Changing an antibody Fv against a ComGF family competence protein

The target is a ComGF family competence protein from Erysipelothrix sp. HDW6A, possibly just one domain of it.

Target sequence: MTSLLLLSNSLLKVMLNTQVPTISQEELFKVQLLQSLSRASNIMYEDNEISYNYNNDVFVIKQHKSRIIREPGYEILLEGVLSFTANTNFVRVCAKDGCFEIE

Starting binder: VH: QVHLEESGGGLVKPGGSLRLSCVASGFTDDNYYSSWIRQAPGKGLEWLSYIYQNINYISNADSMKGRFTISRDNARSSLYLQVHSLRVEDTAVYYCARRRRPNTPTSKPKHHWGQGTLVTVSS VL: QSALTQPPSASGTPGQRVTISCSGSSSNIGDRKVHWYQQLPGTAPKLLIYSDDKRPSGVPDRFSGSRSGTSASLAISGLRSEDEADYYCAAGFSVFKPGVFGTGTKVTVL

Folding the sequences together gives this model.
Amino acid sequence: MTSLLLLSNSLLKVMLNTQVPTISQEELFKVQLLQSLSRASNIMYEDNEISYNYNNDVFVIKQHKSRIIREPGYEILLEGVLSFTANTNFVRVCAKDGCFEIE
Amino acid sequence: QVHLEESGGGLVKPGGSLRLSCVASGFTDDNYYSSWIRQAPGKGLEWLSYIYQNINYISNADSMKGRFTISRDNARSSLYLQVHSLRVEDTAVYYCARRRRPNTPTSKPKHHWGQGTLVTVSS
Amino acid sequence: QSALTQPPSASGTPGQRVTISCSGSSSNIGDRKVHWYQQLPGTAPKLLIYSDDKRPSGVPDRFSGSRSGTSASLAISGLRSEDEADYYCAAGFSVFKPGVFGTGTKVTVL
Repeated sequence: MTSLLLLSNSLLKVMLNTQVPTISQEELFKVQLLQSLSRASNIMYEDNEISYNYNNDVFVIKQHKSRIIREPGYEILLEGVLSFTANTNFVRVCAKDGCFEIE
Repeated sequence: QVHLEESGGGLVKPGGSLRLSCVASGFTDDNYYSSWIRQAPGKGLEWLSYIYQNINYISNADSMKGRFTISRDNARSSLYLQVHSLRVEDTAVYYCARRRRPNTPTSKPKHHWGQGTLVTVSS
Repeated sequence: QSALTQPPSASGTPGQRVTISCSGSSSNIGDRKVHWYQQLPGTAPKLLIYSDDKRPSGVPDRFSGSRSGTSASLAISGLRSEDEADYYCAAGFSVFKPGVFGTGTKVTVL
């Protein structure tokens, strides 16, 4: 957990200091997802939805229309989504330009 | 072979209370959502409550708020529904059900229902 | 939360196709998977169709389902006398949105 978080923070600091390239929305989503799950407990997958506990609260990450969102509320994690597949083996996101996976 | 057995129904006067039980057998893991559903005579199915065991989440129908207490005893593989302040309109067959969630791309959901226990609320 | 709307009855002769509609809203059918349950007289319901259009093992392929927009449909092809039962649609629940049943349809084989 700590090592993954530290690596993500270091990458973000480098990109903020360069003022040239920015993190793609896909890379930002990957980092946010991995950070969320690394701090979570009781992670569960159903119908391409990810549910978990963090600090005794319950959260769900799922596709709604062309977005990946987090509940409760409506926190948009990624836009331009055609499909979101999530299970114990992988998370796959497909957009107009192609697909990517997270193990 | 999996099985769900409801019990605790019977005849009760309005204002009374009952504790319904559901004993599960033959299940090999805890990757199930457990729920209570009822069906009044000649009527349709009505969702009452469910437990998402894996994330410790319980949801209750608004119509049963304040009169239901759901609990479980993992050592006895049992789910309970305590209903207080019973009314004539609570007369129904009460079912417990389990739904196994698919957790791999090839998993299929499995839904299991008990045979139900009749609660009759009458003066 | 209101029940999903189904016709109270449907009928056909053996061999016919019977279709049962299930109407909801964007917050249930429009947003969640639909399941169908068959309840034979005097028995508990059993799963007939899951995730809009998929059949569990043991369910004949003459049962089919579909979902579009805020509506779902169950079709029974080649109607048989043993299909006489009550049929319920249900919008699958998510953690924060409890499941909801349809009002039920009694299918009669003439």

The site spans strand and loop residues from target Asn42 to Lys62, together with Glu71, Pro72 and Asn87 to Asn89. All structures and binding outcomes here are computed by a prediction model, not measured. Each step modifies the incumbent, the best design so far. Numbering is sequential along each chain, and binder residues are marked VH or VL. The starting binder has no reliable pose, so its contacts are unknown.

Step 1. Problem: Should we prioritize a variant with serine in place of VH Ile55 and leucine in place of VH Asn56 (CDR-H2), arginine in place of VH Pro102 (CDR-H3), and tryptophan in place of VL Val95 (CDR-L3)? Solution: No, predicted binding falls. The pose stays uncertain, and no single change can be blamed.

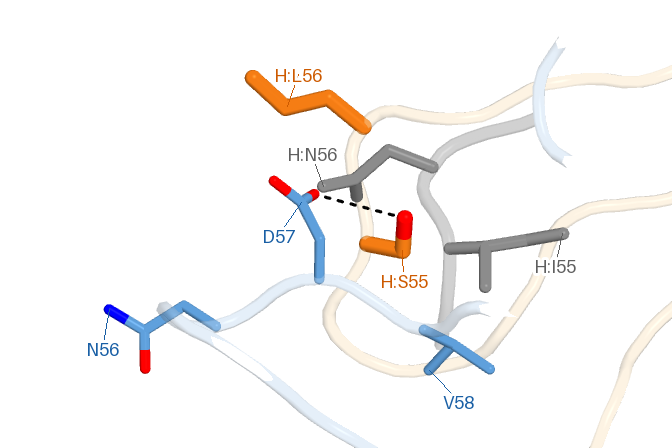
Serine at VH 55 and leucine at VH 56 near target Asn56, Asp57 and Val58, with the old binder overlaid on the new pose; old side chains are gray, new ones orange and target residues blue. In every panel, a dashed line is a polar contact in that particular model; a bond that most other predictions lack is treated as absent in the text.

Step 2. Problem: Does methionine in place of VH Ile55 affect binding? Solution: It doesn't appear to in the prediction, so the incumbent stays. A pose does emerge, with the flexible methionine against target Ser51, Tyr52, Asn53 and Val58, and a backbone hydrogen bond to Asn53.

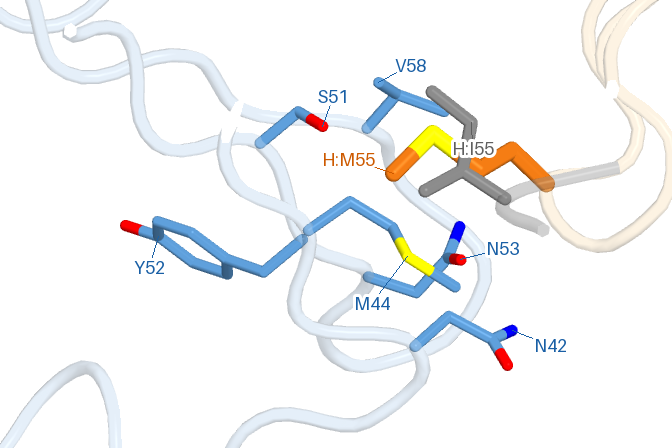
Methionine at VH 55 with target Ser51, Tyr52, Asn53 and Val58.

Step 3. Problem: Would you keep or drop glutamine in place of VH Asn103, a longer amide in CDR-H3? Solution: Drop it; modelled binding suffers, with no dependable contacts to explain why.

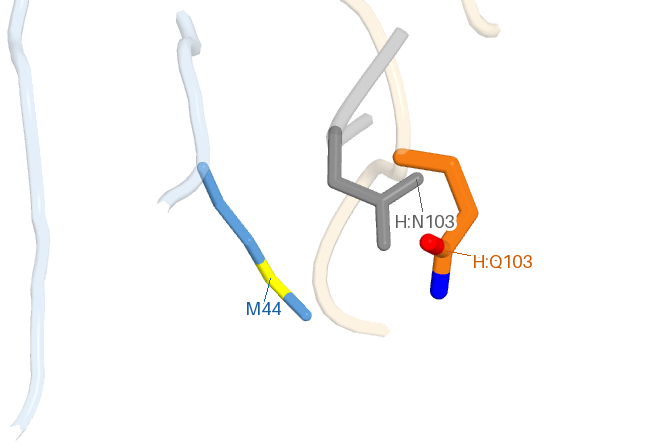
Glutamine at VH 103 near target Met44, with the old binder overlaid.

Step 4. Problem: Is binding preserved with glutamine in place of VL Lys97, which removes a positive charge from CDR-L3? Solution: No, it is predicted to be reduced. The binder still has no settled position.

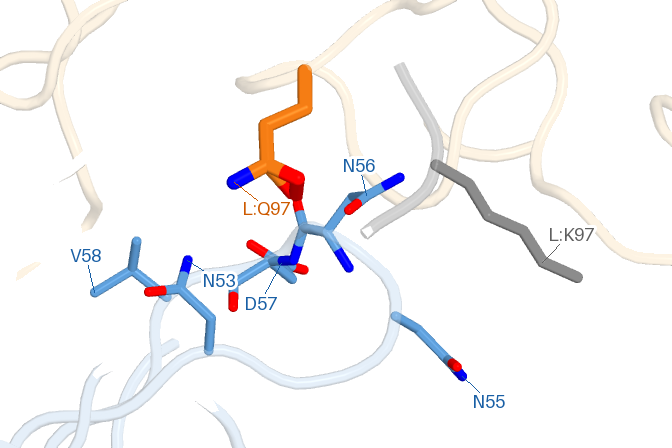
Glutamine at VL 97 near target Asn53 and Asn55 to Val58, with the old binder overlaid.

Step 5. Problem: How does the binder compare with histidine in place of VH Tyr33 (CDR-H1), tyrosines in place of VH Asn54 and Ile55, and lysine in place of VL Ser51 (CDR-L2)? Solution: It probably underperforms the incumbent in the model. The added CDR-H2 aromatics and their companion changes yield no trustworthy pose.

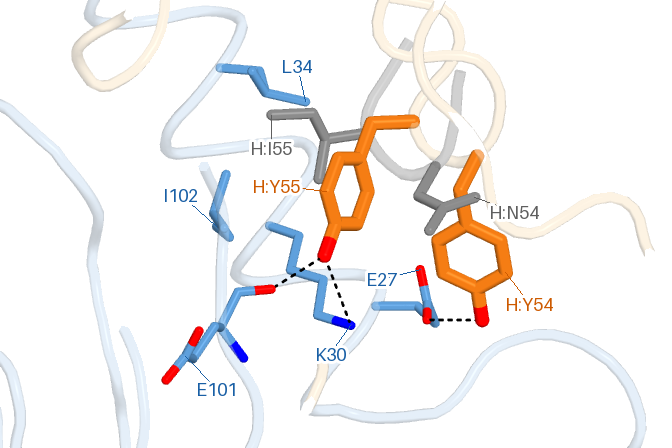
Tyrosines at VH 54 and 55 near target Glu27, Lys30, Leu34, Glu101 and Ile102, with the old binder overlaid.

Step 6. Problem: Should we prioritize asparagine in place of VL Ser94, a larger polar group in CDR-L3? Solution: No, expected binding falls, and the uncertain pose offers no reason.

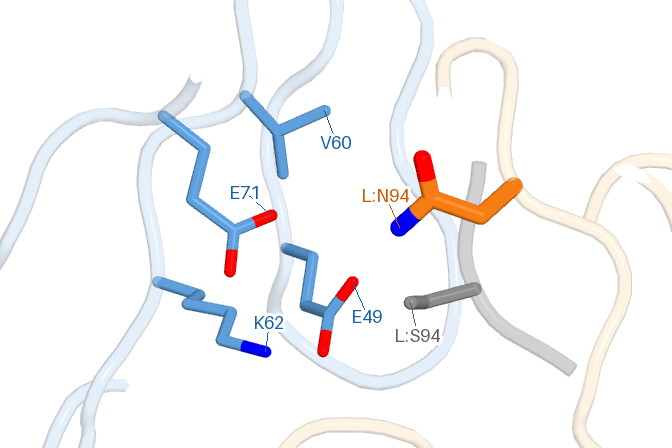
Asparagine at VL 94 with target Glu49, Val60, Lys62 and Glu71.

Step 7. Problem: Is binding affected by threonine in place of VH Tyr33, serine in place of VH Tyr52, lysine in place of VH Arg101, and threonine in place of VL Phe96? Solution: It seems so: predicted binding weakens. Losing aromatic surface may matter, but the changes come together and the pose remains unresolved.

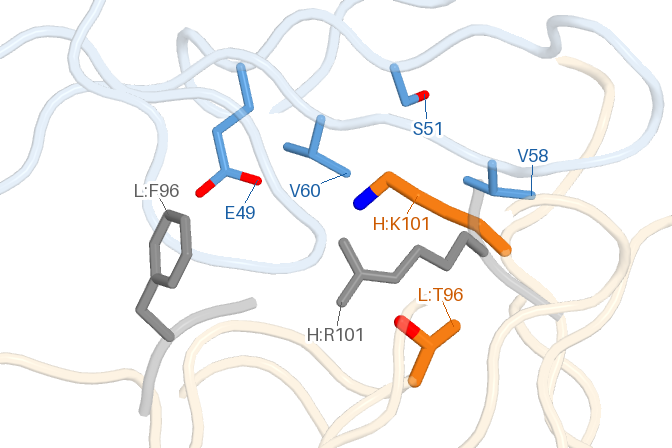
Lysine at VH 101 and threonine at VL 96 with target Glu49, Ser51, Val58 and Val60, with the old binder overlaid.

Step 8. Problem: Would you keep or drop valine in place of VH Pro102? Solution: Keep it; computed binding improves, making this the incumbent. The binder now has a defined pose, in which the backbone of VH Val102 hydrogen-bonds to target Glu46 and to the backbone of Asp47. Proline lacks a backbone NH and restricts the chain, so replacing it plausibly lets CDR-H3 pair with this edge of the target.

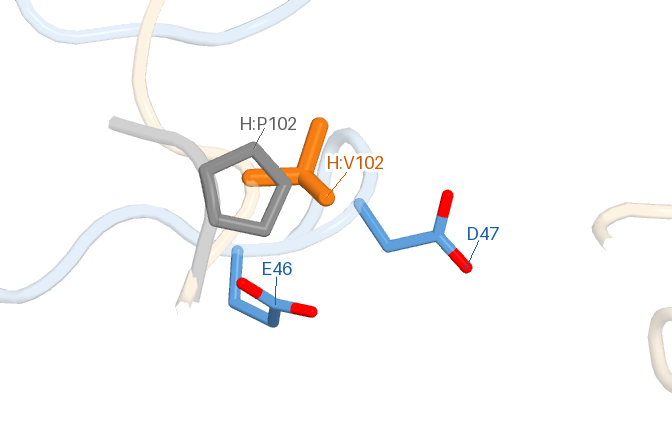
Valine at VH 102 with target Glu46 and Asp47.

Step 9. Problem: On this incumbent, VL Lys97 sits near the like charge of target Lys62. Is binding preserved with glutamine in place of VL Lys97? Solution: No, predicted binding is sharply reduced, and the pose dissolves. Removing an apparent repulsion might be expected to help, so the contacts do not explain this.

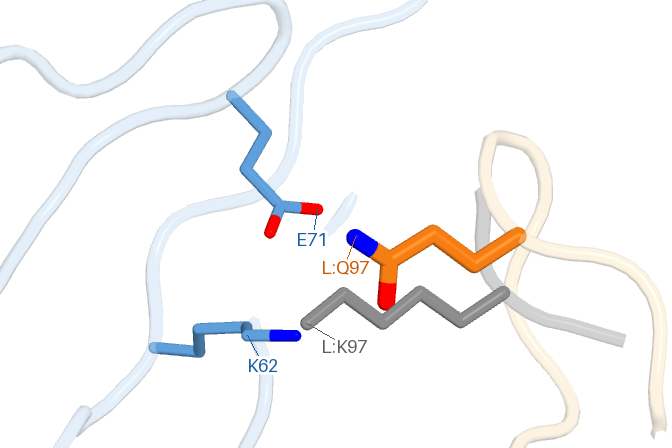
Glutamine at VL 97 with target Lys62 and Glu71.

Step 10. Problem: VL Ser94 now grazes target Glu49 and Lys62. How does asparagine in place of VL Ser94 compare? Solution: It probably underperforms the incumbent by a wide margin, and the model no longer places the binder confidently. Perhaps the loop needs a small residue here; such slight contacts say little.

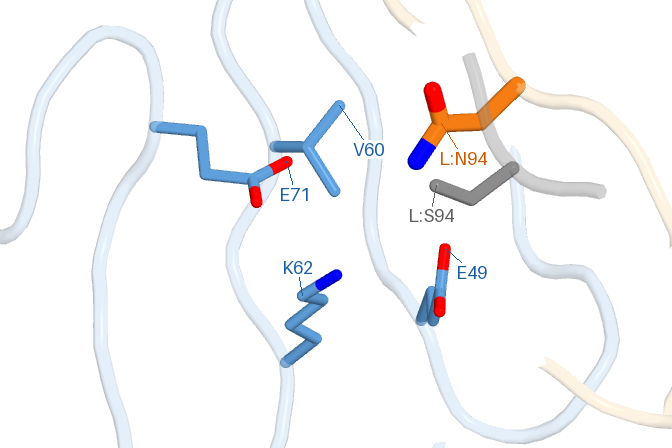
Asparagine at VL 94 with target Glu49, Val60, Lys62 and Glu71.

Step 11. Problem: VH Arg101 only brushes target Met44 and Glu46. Should we prioritize proline in place of VH Arg101? Solution: Yes, predicted binding rises, and this becomes the incumbent. The proline rests against both residues, while VH Asn103 gains contact with target Thr88. The ring probably supplies a compact nonpolar surface and steadies the loop.

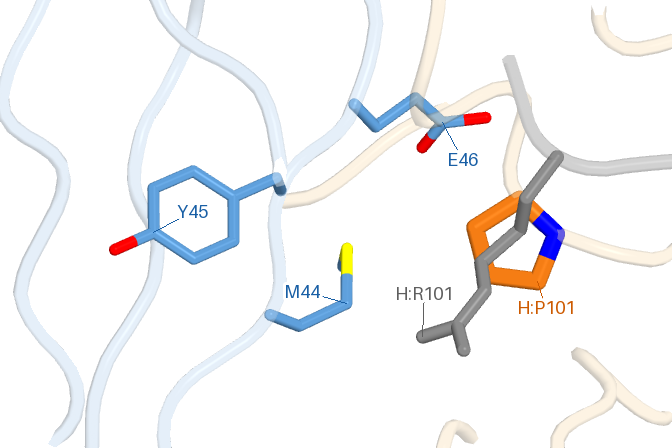
Proline at VH 101 with target Met44, Tyr45 and Glu46.

Step 12. Problem: In CDR-H2, VH Asn54 makes a backbone hydrogen bond to target Asn42, while VH Ile55 touches Asn42 and Tyr52 and makes one to Asn53. In CDR-H3, VH Asn103 lies against target Tyr45 and Thr88, and VH Thr104 skims Asn87 and Thr88. Is binding affected by proline in place of VH Asn54, methionine in place of VH Ile55, glutamine in place of VH Asn103, and asparagine in place of VH Thr104? Solution: It seems so: modelled binding improves, and all four enter the incumbent. Both CDR-H2 backbone bonds survive. VH Pro54 adds packing against target Asn42, and VH Met55 extends its reach to Met44, Ser51 and Val58. VH Gln103 adds contact with target Met44 and hydrogen bonds to the backbones of Tyr45 and Thr88, while VH Asn104 hydrogen-bonds to Thr88. This broader fit apparently outweighs losing the VH Val102 bond to target Asp47 and the VH Tyr33 contact with Glu46. No change earns sole credit, and neither the methionine nor the glutamine helps alone on the starting binder.

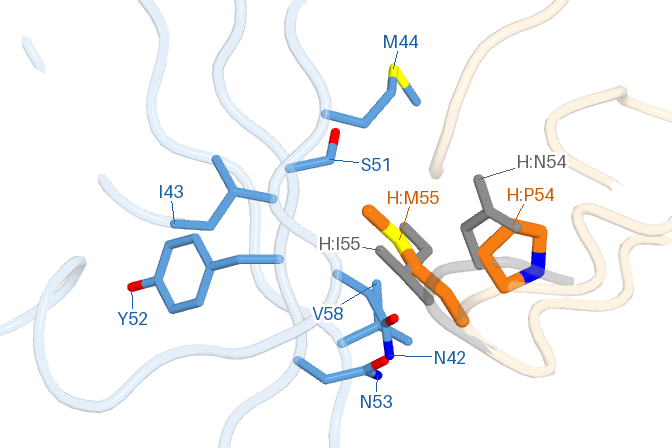
Proline at VH 54 and methionine at VH 55 with target Asn42, Met44, Ser51 to Asn53 and Val58.

Step 13. Problem: VL Lys97 remains near target Lys62. Would you keep or drop proline in place of VL Lys97? Solution: Drop it; predicted binding suffers badly and the pose becomes unreliable. Proline could distort CDR-L3, but glutamine also loses here, suggesting the lysine contributes something its contacts do not reveal.

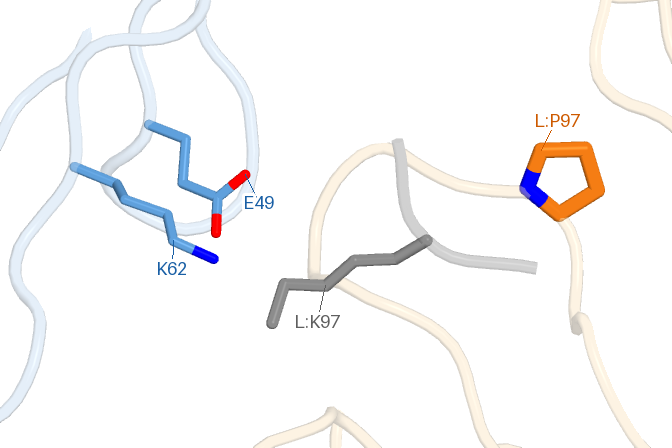
Proline at VL 97 near target Glu49 and Lys62, with the variant overlaid on the earlier pose.

Step 14. Problem: VH Pro101 lies against target Met44 and Glu46. Is binding preserved with threonine in place of VH Pro101? Solution: No, computed binding is greatly reduced. Threonine hardly reaches either residue. VH Tyr33 and Tyr52 lose target Met44, and VH Gln103 loses its bond to Tyr45. A new hydrogen bond from VH Tyr52 to target Ser51, and VH Pro54 contact with Met44, do not compensate. With arginine also inferior, the proline ring likely organizes its neighbours.

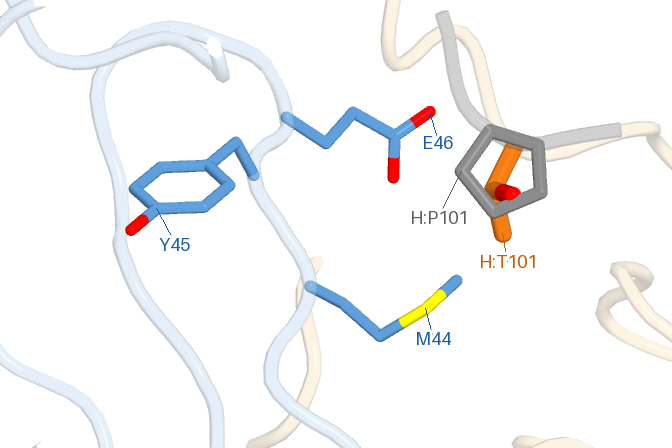
Threonine at VH 101 with target Met44, Tyr45 and Glu46.

Step 15. Problem: VH Tyr33 contacts target Met44, VH Pro54 holds Asn42, VH Asn104 bonds to Thr88, and VH Pro105 rests on Asn87. How does the binder compare with isoleucine in place of VH Tyr33, asparagine in place of VH Pro54, glutamine in place of VH Asn104, and asparagine in place of VH Pro105? Solution: It is predicted to underperform the incumbent badly. VH Ile33, Asn54 and Gln104 merely graze target Glu46, Asn42 and Asn48 respectively, and VH Asn105 makes no lasting contact. VH Val102 regains its bond to target Asp47, but VH Gln103 loses its packing on Met44 and Tyr45 and its backbone bond with Thr88. Removing two prolines may loosen the loops, though the changes cannot be separated.

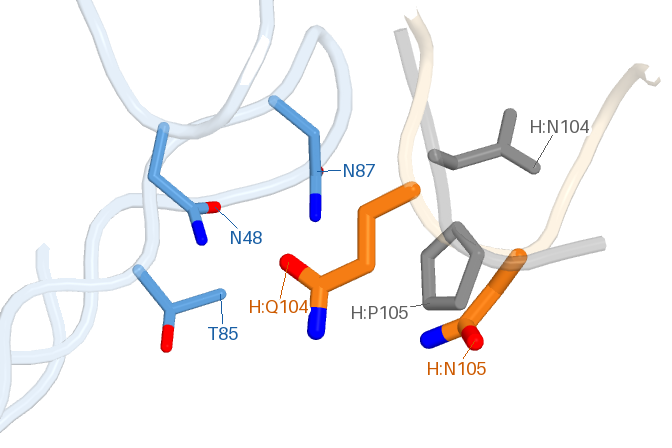
Glutamine at VH 104 and asparagine at VH 105 near target Asn48, Thr85 and Asn87, with the old binder overlaid.

The best design overall comes from step 12 and carries VH Pro54, Met55, Pro101, Val102, Gln103 and Asn104. Its predicted binding is far better than the start's, with moderate confidence in the interface.

Final binder: VH: QVHLEESGGGLVKPGGSLRLSCVASGFTDDNYYSSWIRQAPGKGLEWLSYIYQPMNYISNADSMKGRFTISRDNARSSLYLQVHSLRVEDTAVYYCARRRPVQNPTSKPKHHWGQGTLVTVSS VL: QSALTQPPSASGTPGQRVTISCSGSSSNIGDRKVHWYQQLPGTAPKLLIYSDDKRPSGVPDRFSGSRSGTSASLAISGLRSEDEADYYCAAGFSVFKPGVFGTGTKVTVL

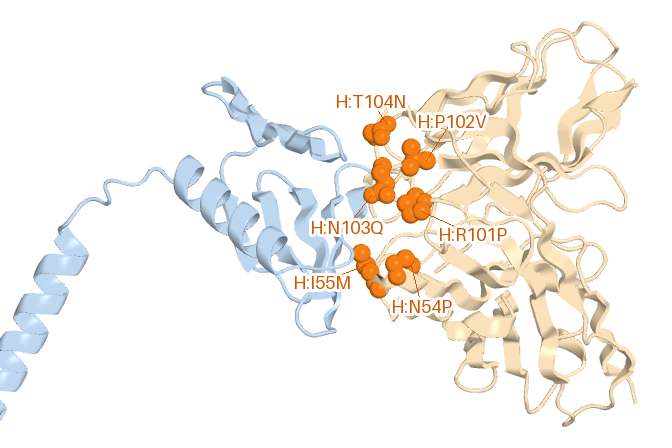
The final complex, with the target pale blue, the binder pale orange and changed side chains as orange spheres.

What does this target want? The predictions favor nonpolar and aromatic packing around target Met44, supplied by VH Tyr33, Tyr52, Met55 and Pro101. In CDR-H3 they favor proline at VH 101 followed by a residue with a free backbone NH, here valine, beside target Glu46, which also forms a salt bridge with VH Arg99. The amides of VH Gln103 and Asn104 suit target Tyr45 and Thr88, while VH Pro54 and Pro105 cover Asn42 and Asn87, though these choices are supported only in combination.

The modelled interface continues through hydrophobic side chains: VH Tyr57 on target Val58, VL Val95 on Ser51 and Val60, and VL Phe96 across Val58 to Val60, Glu71 and Pro72. The predictions favor leaving VL Ser94 and Lys97 alone, despite the slight contacts of one and the apparent charge clash of the other. They disfavor proline at VH 102, and arginine or threonine at VH 101.